# Nanobody mutants against a Bacteroidota DUF4369 domain-containing protein

Target, the DUF4369 domain-containing protein: MKAFLVFVLLLTSGLSYGQKIRFKISNHKDTTVNLVRYFGKGLFYSDTAEMKNGIIEFDGSKQKAGILALFMPDQKMLEFVYNNEEISIEATYPDLMGTTKVKKSEENTVFIEYVRFMNSKLVQANNYRE

Starting nanobody, numbered sequentially along the chain: QVQLVESGGGLVQAEGSLRLSCLVSGDVTGNYTMGWYRQAPGKQREFVARIFSNGLLLYADSVRGRFTISKDNSKKTLYLQMGSLQPEDTAVYYCRLEDSKDYWGQGTQVTVSS

Folding the sequences together gives this model.
């Protein structure tokens, strides 16, 4: 009888296990936000979520491994890597890149600092040419 | 098979406005992204504006606030409304559509005189 209950619980827990992609964005009102993904040479819409009290969650089971970006309504972006792991990232609007703190994801700790450095280089090049 | 044809380029004075069109022939379904790019003489092609399949918009910093990308699905046409034009906006402008393949138009010349 008790072994059967354990087996039944395992059957009911066989639902798809999705990794949570979680953000906490301080200093922003509740809004709709988007997730975009890089593929080949392009950038594509992936998913939409609601920000409530600064909290945003995306279902990682809908995502393929790769480089993604949180896309704010004013087109500010926070780039990150999804590799089928739980992600928890915090930042303060409007300076997402400069205030990013990775709470879960060793890979993103390194990647986000790399992206911050590269974006600084691209902004310097654009300002020089403009 | 998809083809893109740009039109609406030309000569315009600084501070003027111009509207570019990109007619899409063929059927496009699924998750795709359309955009405008430009190439000035002696420079590499650069991103201008992008519209995602869900209607989300993205602009290059140099054009944000001056240019507006939009599309009219009934006319199968992508638009770029360009305002407050400056000589630095002089370039060949290209329409792009990307799904599983990458499609480019032939370009239309925009020349902004001082």
């Amino acid at each position: 009888m008790k072994a059967f209950l354990v087996f039944v619980l395992l059957l009911t827990s066989g639902l798809s296990y999705g990794q949570k992609i979680r953000f906490k964005i301080s200093n922003h009102k509740d809004t709709t936000v988007n997730l975009v993904r890089y593929f080949g040479k392009g950038l594509f819409y992936s998913d939409t979520a609601e920000m409530k009290n600064g909290i945003i969650e995306f279902d990682g089971s809908k995502q393929k491994a790769g480089i993604l970006a949180l896309f704010m309504p004013d087109q500010k972006m926070l780039e990150f890597v999804y590799n089928n792991e739980e992600i928890s990232i915090e930042a303060t609007y409007p300076d997402l890149m400069g205030t990013t703190k990775v709470k879960k994801s060793e890979e993103n700790t390194v990647f986000i600092e790399y992206v911050r450095f590269m974006n600084s280089k691209l902004v310097q090049a654009n300002n020089y040419r403009e | 098979q998809v083809q893109l044809v740009e039109s609406g380029g030309g000569l315009v004075q600084a501070e003027g406005s111009l509207r570019l069109s990109c007619l899409v022939s063929g059927d496009v379904t699924g998750n795709y992204t359309m955009g405008w790019y430009r190439q000035a003489p002696g420079k590499q092609r650069e991103f201008v504006a992008r519209i995602f399949s869900n209607g989300l918009l993205l602009y290059a910093d140099s054009v944000r606030g001056r240019f507006t990308i939009s599309k009219d699905n009934s006319k199968k046409t992508l638009y770029l409304q360009m305002g407050s034009l400056q000589p630095e906006d002089t370039a060949v402008y290209y329409c792009r559509l990307e799904d599983s393949k990458d499609y480019w138009g032939q370009g239309t010349q925009v020349t902004v005189s001082s």

All structures were computed, and every statement about binding is a prediction from the modelled interface, not a measurement.

## L56M and L58N

Together, L56M and L58N raised the predicted affinity. Both lay in the binder's CDR2 loop. Met56 packed against the target's Asn34 and Phe71, as leucine had. Leu58 had rested on the target's Phe71 and Gln75, whereas the polar Asn58 only grazed them. The contacts did not explain the gain, and this mutant could not separate the two mutations. It became the working design.

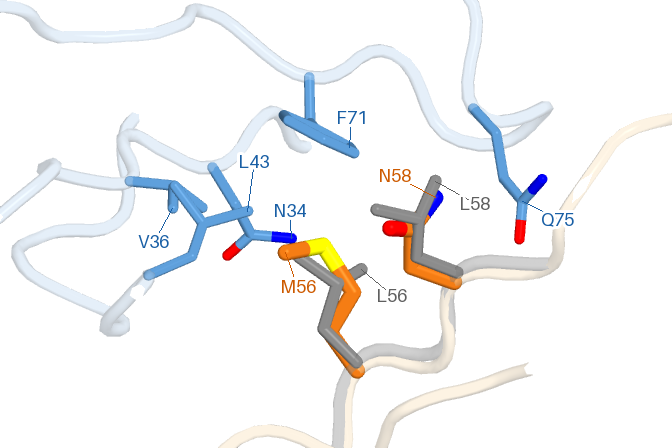
L56M and L58N, with old side chains in gray, new ones in orange, and target residues including Asn34, Phe71 and Gln75 in blue. Only one of the repeated predictions is pictured each time, with dashes for its possible hydrogen bonds; the text goes by what most predictions agree on, which may be fewer bonds.

## N54S and N58L

The N54S and N58L pair underperformed the working design by a wide predicted margin. The binder's Asn54, in CDR2, had hydrogen-bonded to the target's Asn34 and packed on Tyr45, while Asn58 had brushed Phe71 and Gln75. The mutant could not be placed reliably, and either mutation might have been responsible.

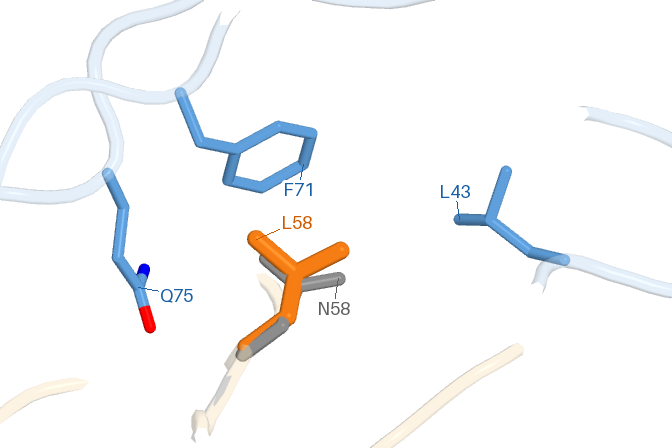
N58L laid onto the earlier pose, near target Leu43, Phe71 and Gln75.

## F52R

If tested, F52R was expected to come out far behind the working design. The binder's Phe52, in CDR2, had packed against Val36, Leu43, Phe44 and Tyr45, a largely hydrophobic patch on the target's strands. No dependable pose emerged with arginine, whose long, charged side chain probably made a poor substitute for a flat, nonpolar ring.

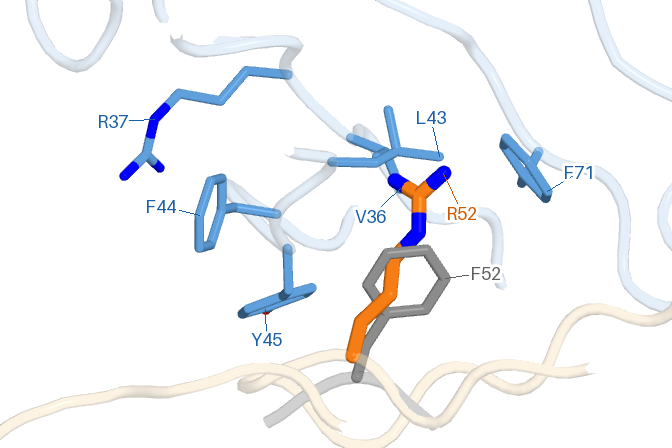
F52R laid onto the earlier pose, with target Val36, Leu43, Phe44 and Tyr45.

## N58D

N58D lowered the predicted affinity. Where the binder's Asn58 had lightly touched the target's Phe71 and Gln75, aspartate packed on Phe71, and the backbone of binder Leu57 gained a hydrogen bond to Gln75. The cost of holding a negative charge against an aromatic ring may have outweighed these additions. Asn58 stayed.

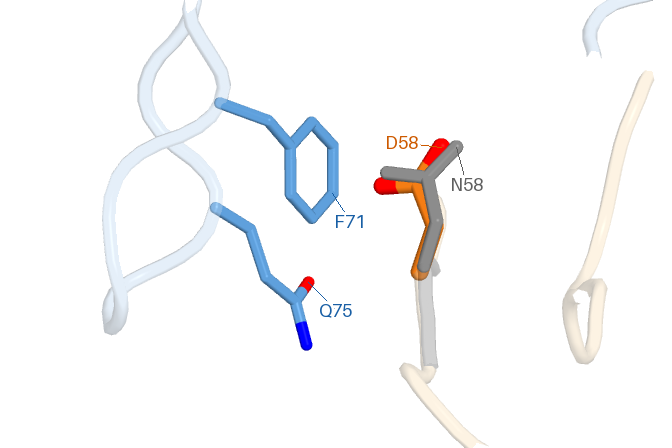
N58D beside target Phe71 and Gln75.

## F52D

F52D fell far short of the working design in the prediction. The model gave no trustworthy arrangement to replace the packing of binder Phe52 on target Val36, Leu43, Phe44 and Tyr45. Short, charged aspartate would cover little of that patch and would be costly to strip of water.

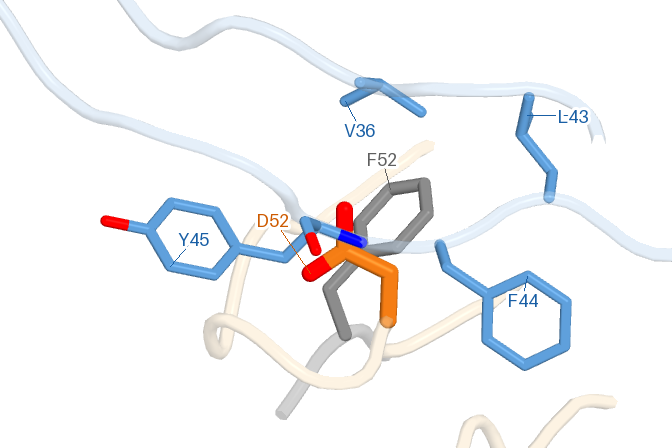
F52D overlaid on the earlier pose, among target Val36, Leu43, Phe44 and Tyr45.

## N54S

On its own, N54S was expected to finish well behind the working design. Its binding mode was uncertain. Serine can form hydrogen bonds, but it was probably too short to both reach the target's Asn34 and lie against Tyr45, as the binder's Asn54 had. This mutation alone was enough for a large loss.

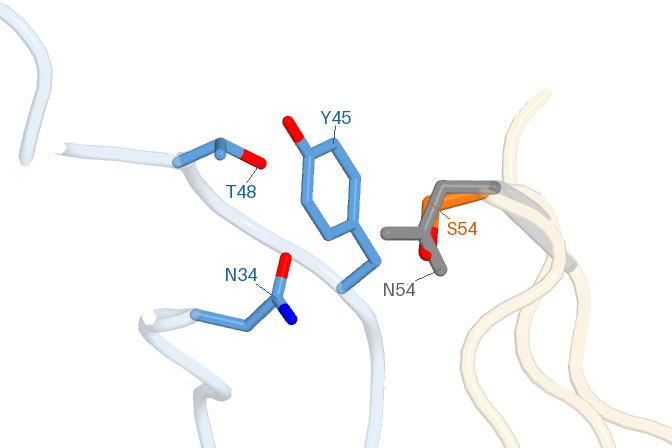
N54S with target Asn34, Tyr45 and Thr48.

## N58L

N58L alone sharply reduced the predicted affinity. Yet the restored leucine packed on the target's Phe71 and Gln75, which asparagine had only skimmed, and the binder's Thr33 gained packing on target Phe44. The contacts left the loss unexplained. The comparison did show that, with Met56 present, asparagine was strongly favored over the original leucine.

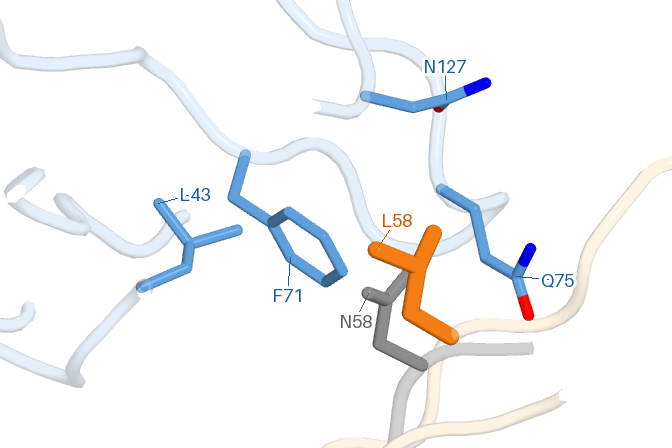
N58L near target Leu43, Phe71 and Gln75.

## Y59R

Y59R roughly matched the working design in predicted binding. Both tyrosine and arginine at this CDR2 position hydrogen-bonded to the target's Gln75 through the binder's backbone, which likely explained why such different side chains fared alike. Tyr59 was retained.

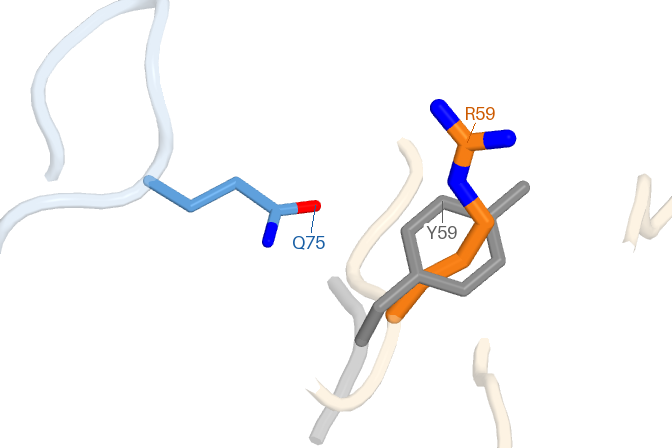
Y59R beside target Gln75.

## F52V and E98Y

A mutant carrying F52V and E98Y was forecast to trail the working design by a long way. It yielded no reliable pose. Valine kept position 52 hydrophobic but was perhaps too small for the target patch that Phe52 had covered. In CDR3, tyrosine replaced the binder's Glu98, which had packed on target Phe44. The loss could not be assigned to either mutation.

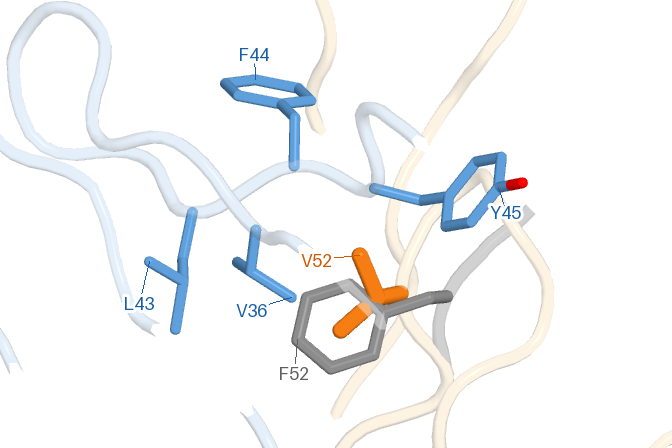
F52V laid onto the earlier pose, with target Val36, Leu43, Phe44 and Tyr45.

## M56Q and L57Q

M56Q with L57Q cut the predicted affinity severely. The binder's Met56 had packed on target Asn34 and Phe71, while its CDR2 neighbor Leu57 had made only slight contact with Gln75. The mutant's placement was unresolved. Glutamine is about as long as methionine, but its polar tip may have suited Phe71 poorly. A contribution from L57Q could not be excluded.

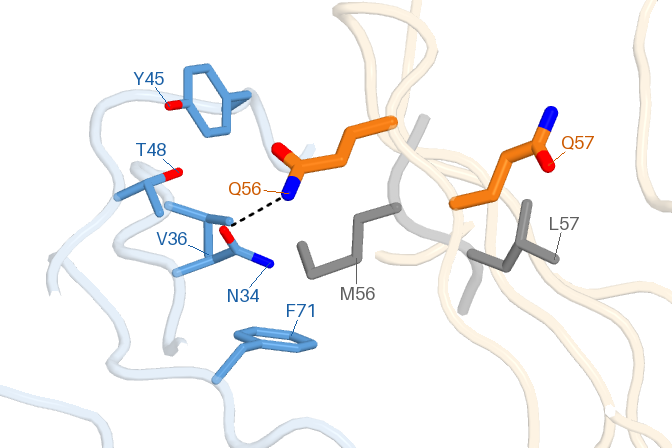
M56Q and L57Q with target Asn34, Val36, Tyr45 and Phe71.

## M56T

M56T performed far worse than the working design in the model. No convincing complex was found. Short, branched and partly polar, threonine probably could not reproduce the packing on target Asn34 and Phe71 that both leucine and methionine had supplied from binder position 56.

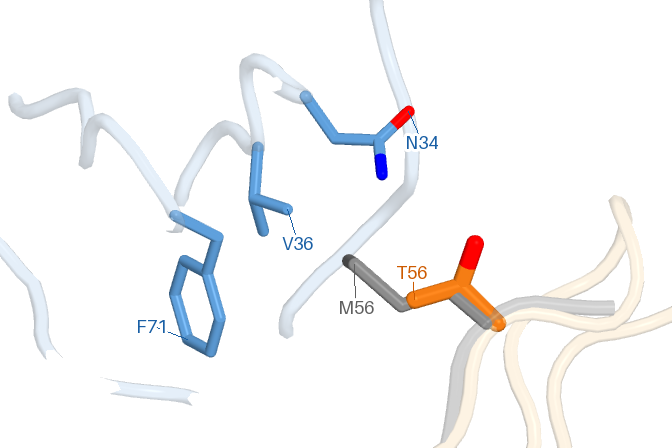
M56T overlaid on the earlier pose, near target Asn34, Val36 and Phe71.

## F52Y

Put to the test, F52Y was expected to land far behind the working design. Tyrosine added only a hydroxyl to the binder's Phe52, yet the pose became unreliable. The site formed by target Val36, Leu43, Phe44 and Tyr45 may have offered that hydroxyl neither room nor a hydrogen-bond partner. An aromatic ring alone did not appear sufficient.

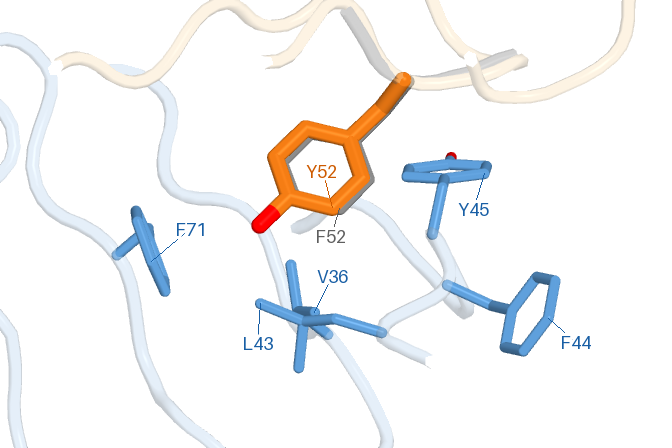
F52Y laid onto the earlier pose, with target Val36, Leu43, Phe44 and Tyr45.

## F52Y and N54R

Combining F52Y with N54R greatly weakened predicted binding. The mutations altered both CDR2 side chains that had packed on the target's Tyr45 and removed the amide that had bonded to Asn34. No pose could be trusted. Since F52Y had already caused a large loss alone, the result showed only that Arg54 did not rescue it.

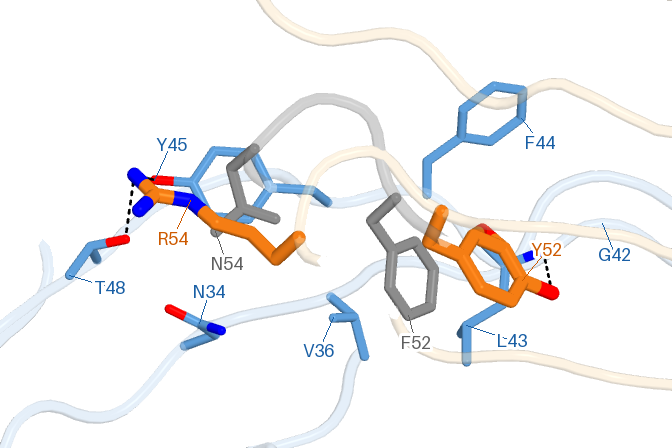
F52Y and N54R with target Asn34, Val36, Leu43, Phe44 and Tyr45.

## R50Y

R50Y ranked far below the working design in predicted binding. The binder's Arg50, in CDR2, had only just reached the target's Leu43, so its contacts did not explain why the mutant lacked a credible pose. A rigid ring might have crowded a space that flexible arginine tolerated.

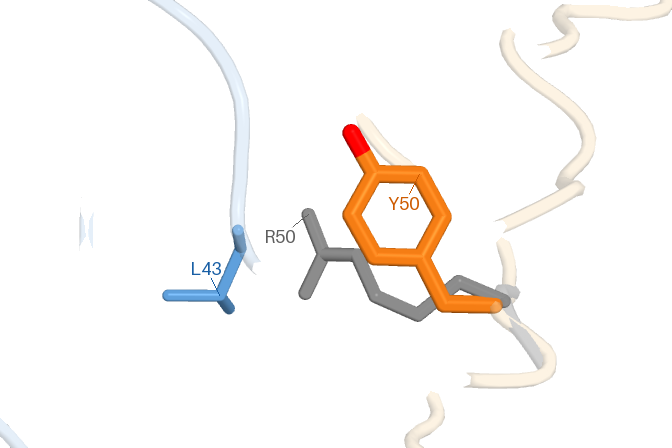
R50Y overlaid on the earlier pose, beside target Leu43.

## F52Q

F52Q was projected to come out a long way behind the working design. The binder again could not be positioned with confidence. Glutamine carried no charge, but its polar amide probably could not replace phenylalanine's packing on target Val36, Leu43, Phe44 and Tyr45. Together with the other substitutions here, this suggested that both shape and nonpolar character mattered.

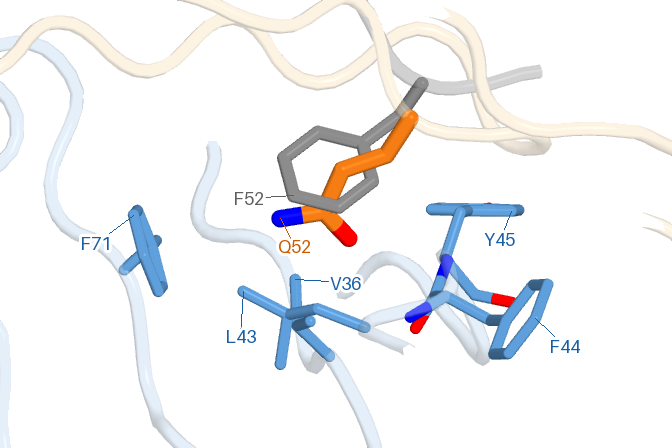
F52Q laid onto the earlier pose, among target Val36, Leu43, Phe44 and Tyr45.

## E98H

E98H increased the predicted affinity. In the working design, the binder's Glu98 had packed only on target Phe44, whereas histidine packed on both Gly42 and Phe44. Its compact ring may have fitted well against the backbone exposed at glycine, and removing a charge beside Phe44 may also have helped. The mutation joined L56M and L58N in the working design.

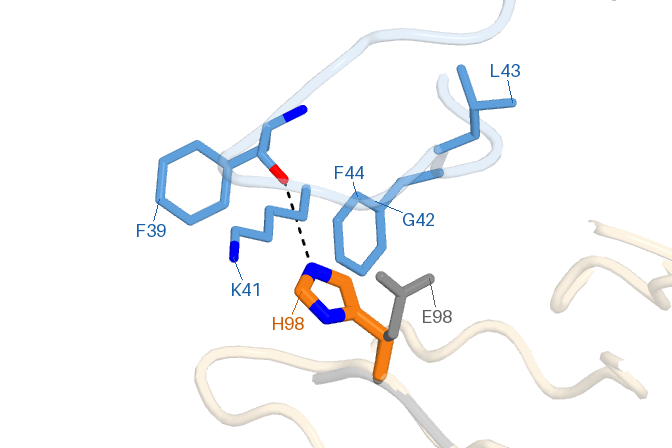
E98H with target Lys41, Gly42, Leu43 and Phe44.

## N31W and N54F

The N31W and N54F pair substantially underperformed the working design in the prediction. The binder's Asn31, in CDR1, had packed on target Phe44 and hydrogen-bonded to the backbone of Tyr45, while Asn54 had bonded to Asn34 and packed on Tyr45. The mutant gave no reliable complex. Bulky rings probably disrupted these polar contacts, although neither mutation was tried alone.

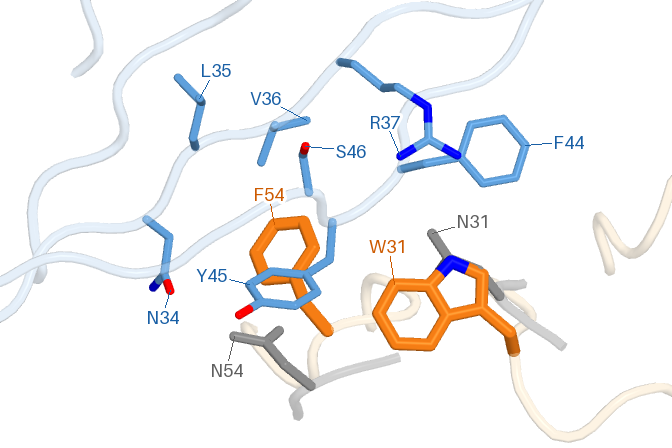
N31W and N54F laid onto the earlier pose, with target Asn34, Phe44 and Tyr45.

## The resulting design

The best design carried L56M, L58N and E98H. It was predicted to bind far better than the starting nanobody, with moderate confidence in the modelled interface.

Final sequence: QVQLVESGGGLVQAEGSLRLSCLVSGDVTGNYTMGWYRQAPGKQREFVARIFSNGMLNYADSVRGRFTISKDNSKKTLYLQMGSLQPEDTAVYYCRLHDSKDYWGQGTQVTVSS

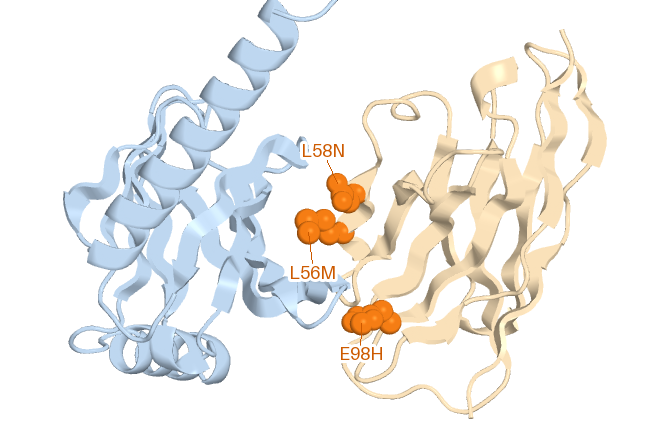
The whole final complex, with the target in pale blue, the binder in pale orange and the mutated side chains as orange spheres.

## What the predictions favored for this target

At the center, the predictions favored phenylalanine at binder position 52, against target Val36, Leu43, Phe44 and Tyr45. Beside it, they favored asparagine at 54, bonded to target Asn34, and a long nonpolar side chain at 56, against Phe71. Methionine filled that role, though its advantage over leucine was never isolated. Position 58 did best with neutral, lightly touching asparagine, and position 98 with histidine against target Gly42 and Phe44.

Hydrogen bonds to the target's backbone completed the final model: binder Asn31 to Tyr45, Thr33 to Leu43, Arg64 to Asp74 and Arg96 to Lys41. Binder position 59 reached Gln75 through its own backbone and accepted either tyrosine or arginine.

The predictions argued against charged or polar replacements for Phe52, even tyrosine, and against serine at 54, threonine at 56 and tyrosine at 50. They also disfavored leucine or aspartate at 58, where closer packing on the target came with weaker predicted binding.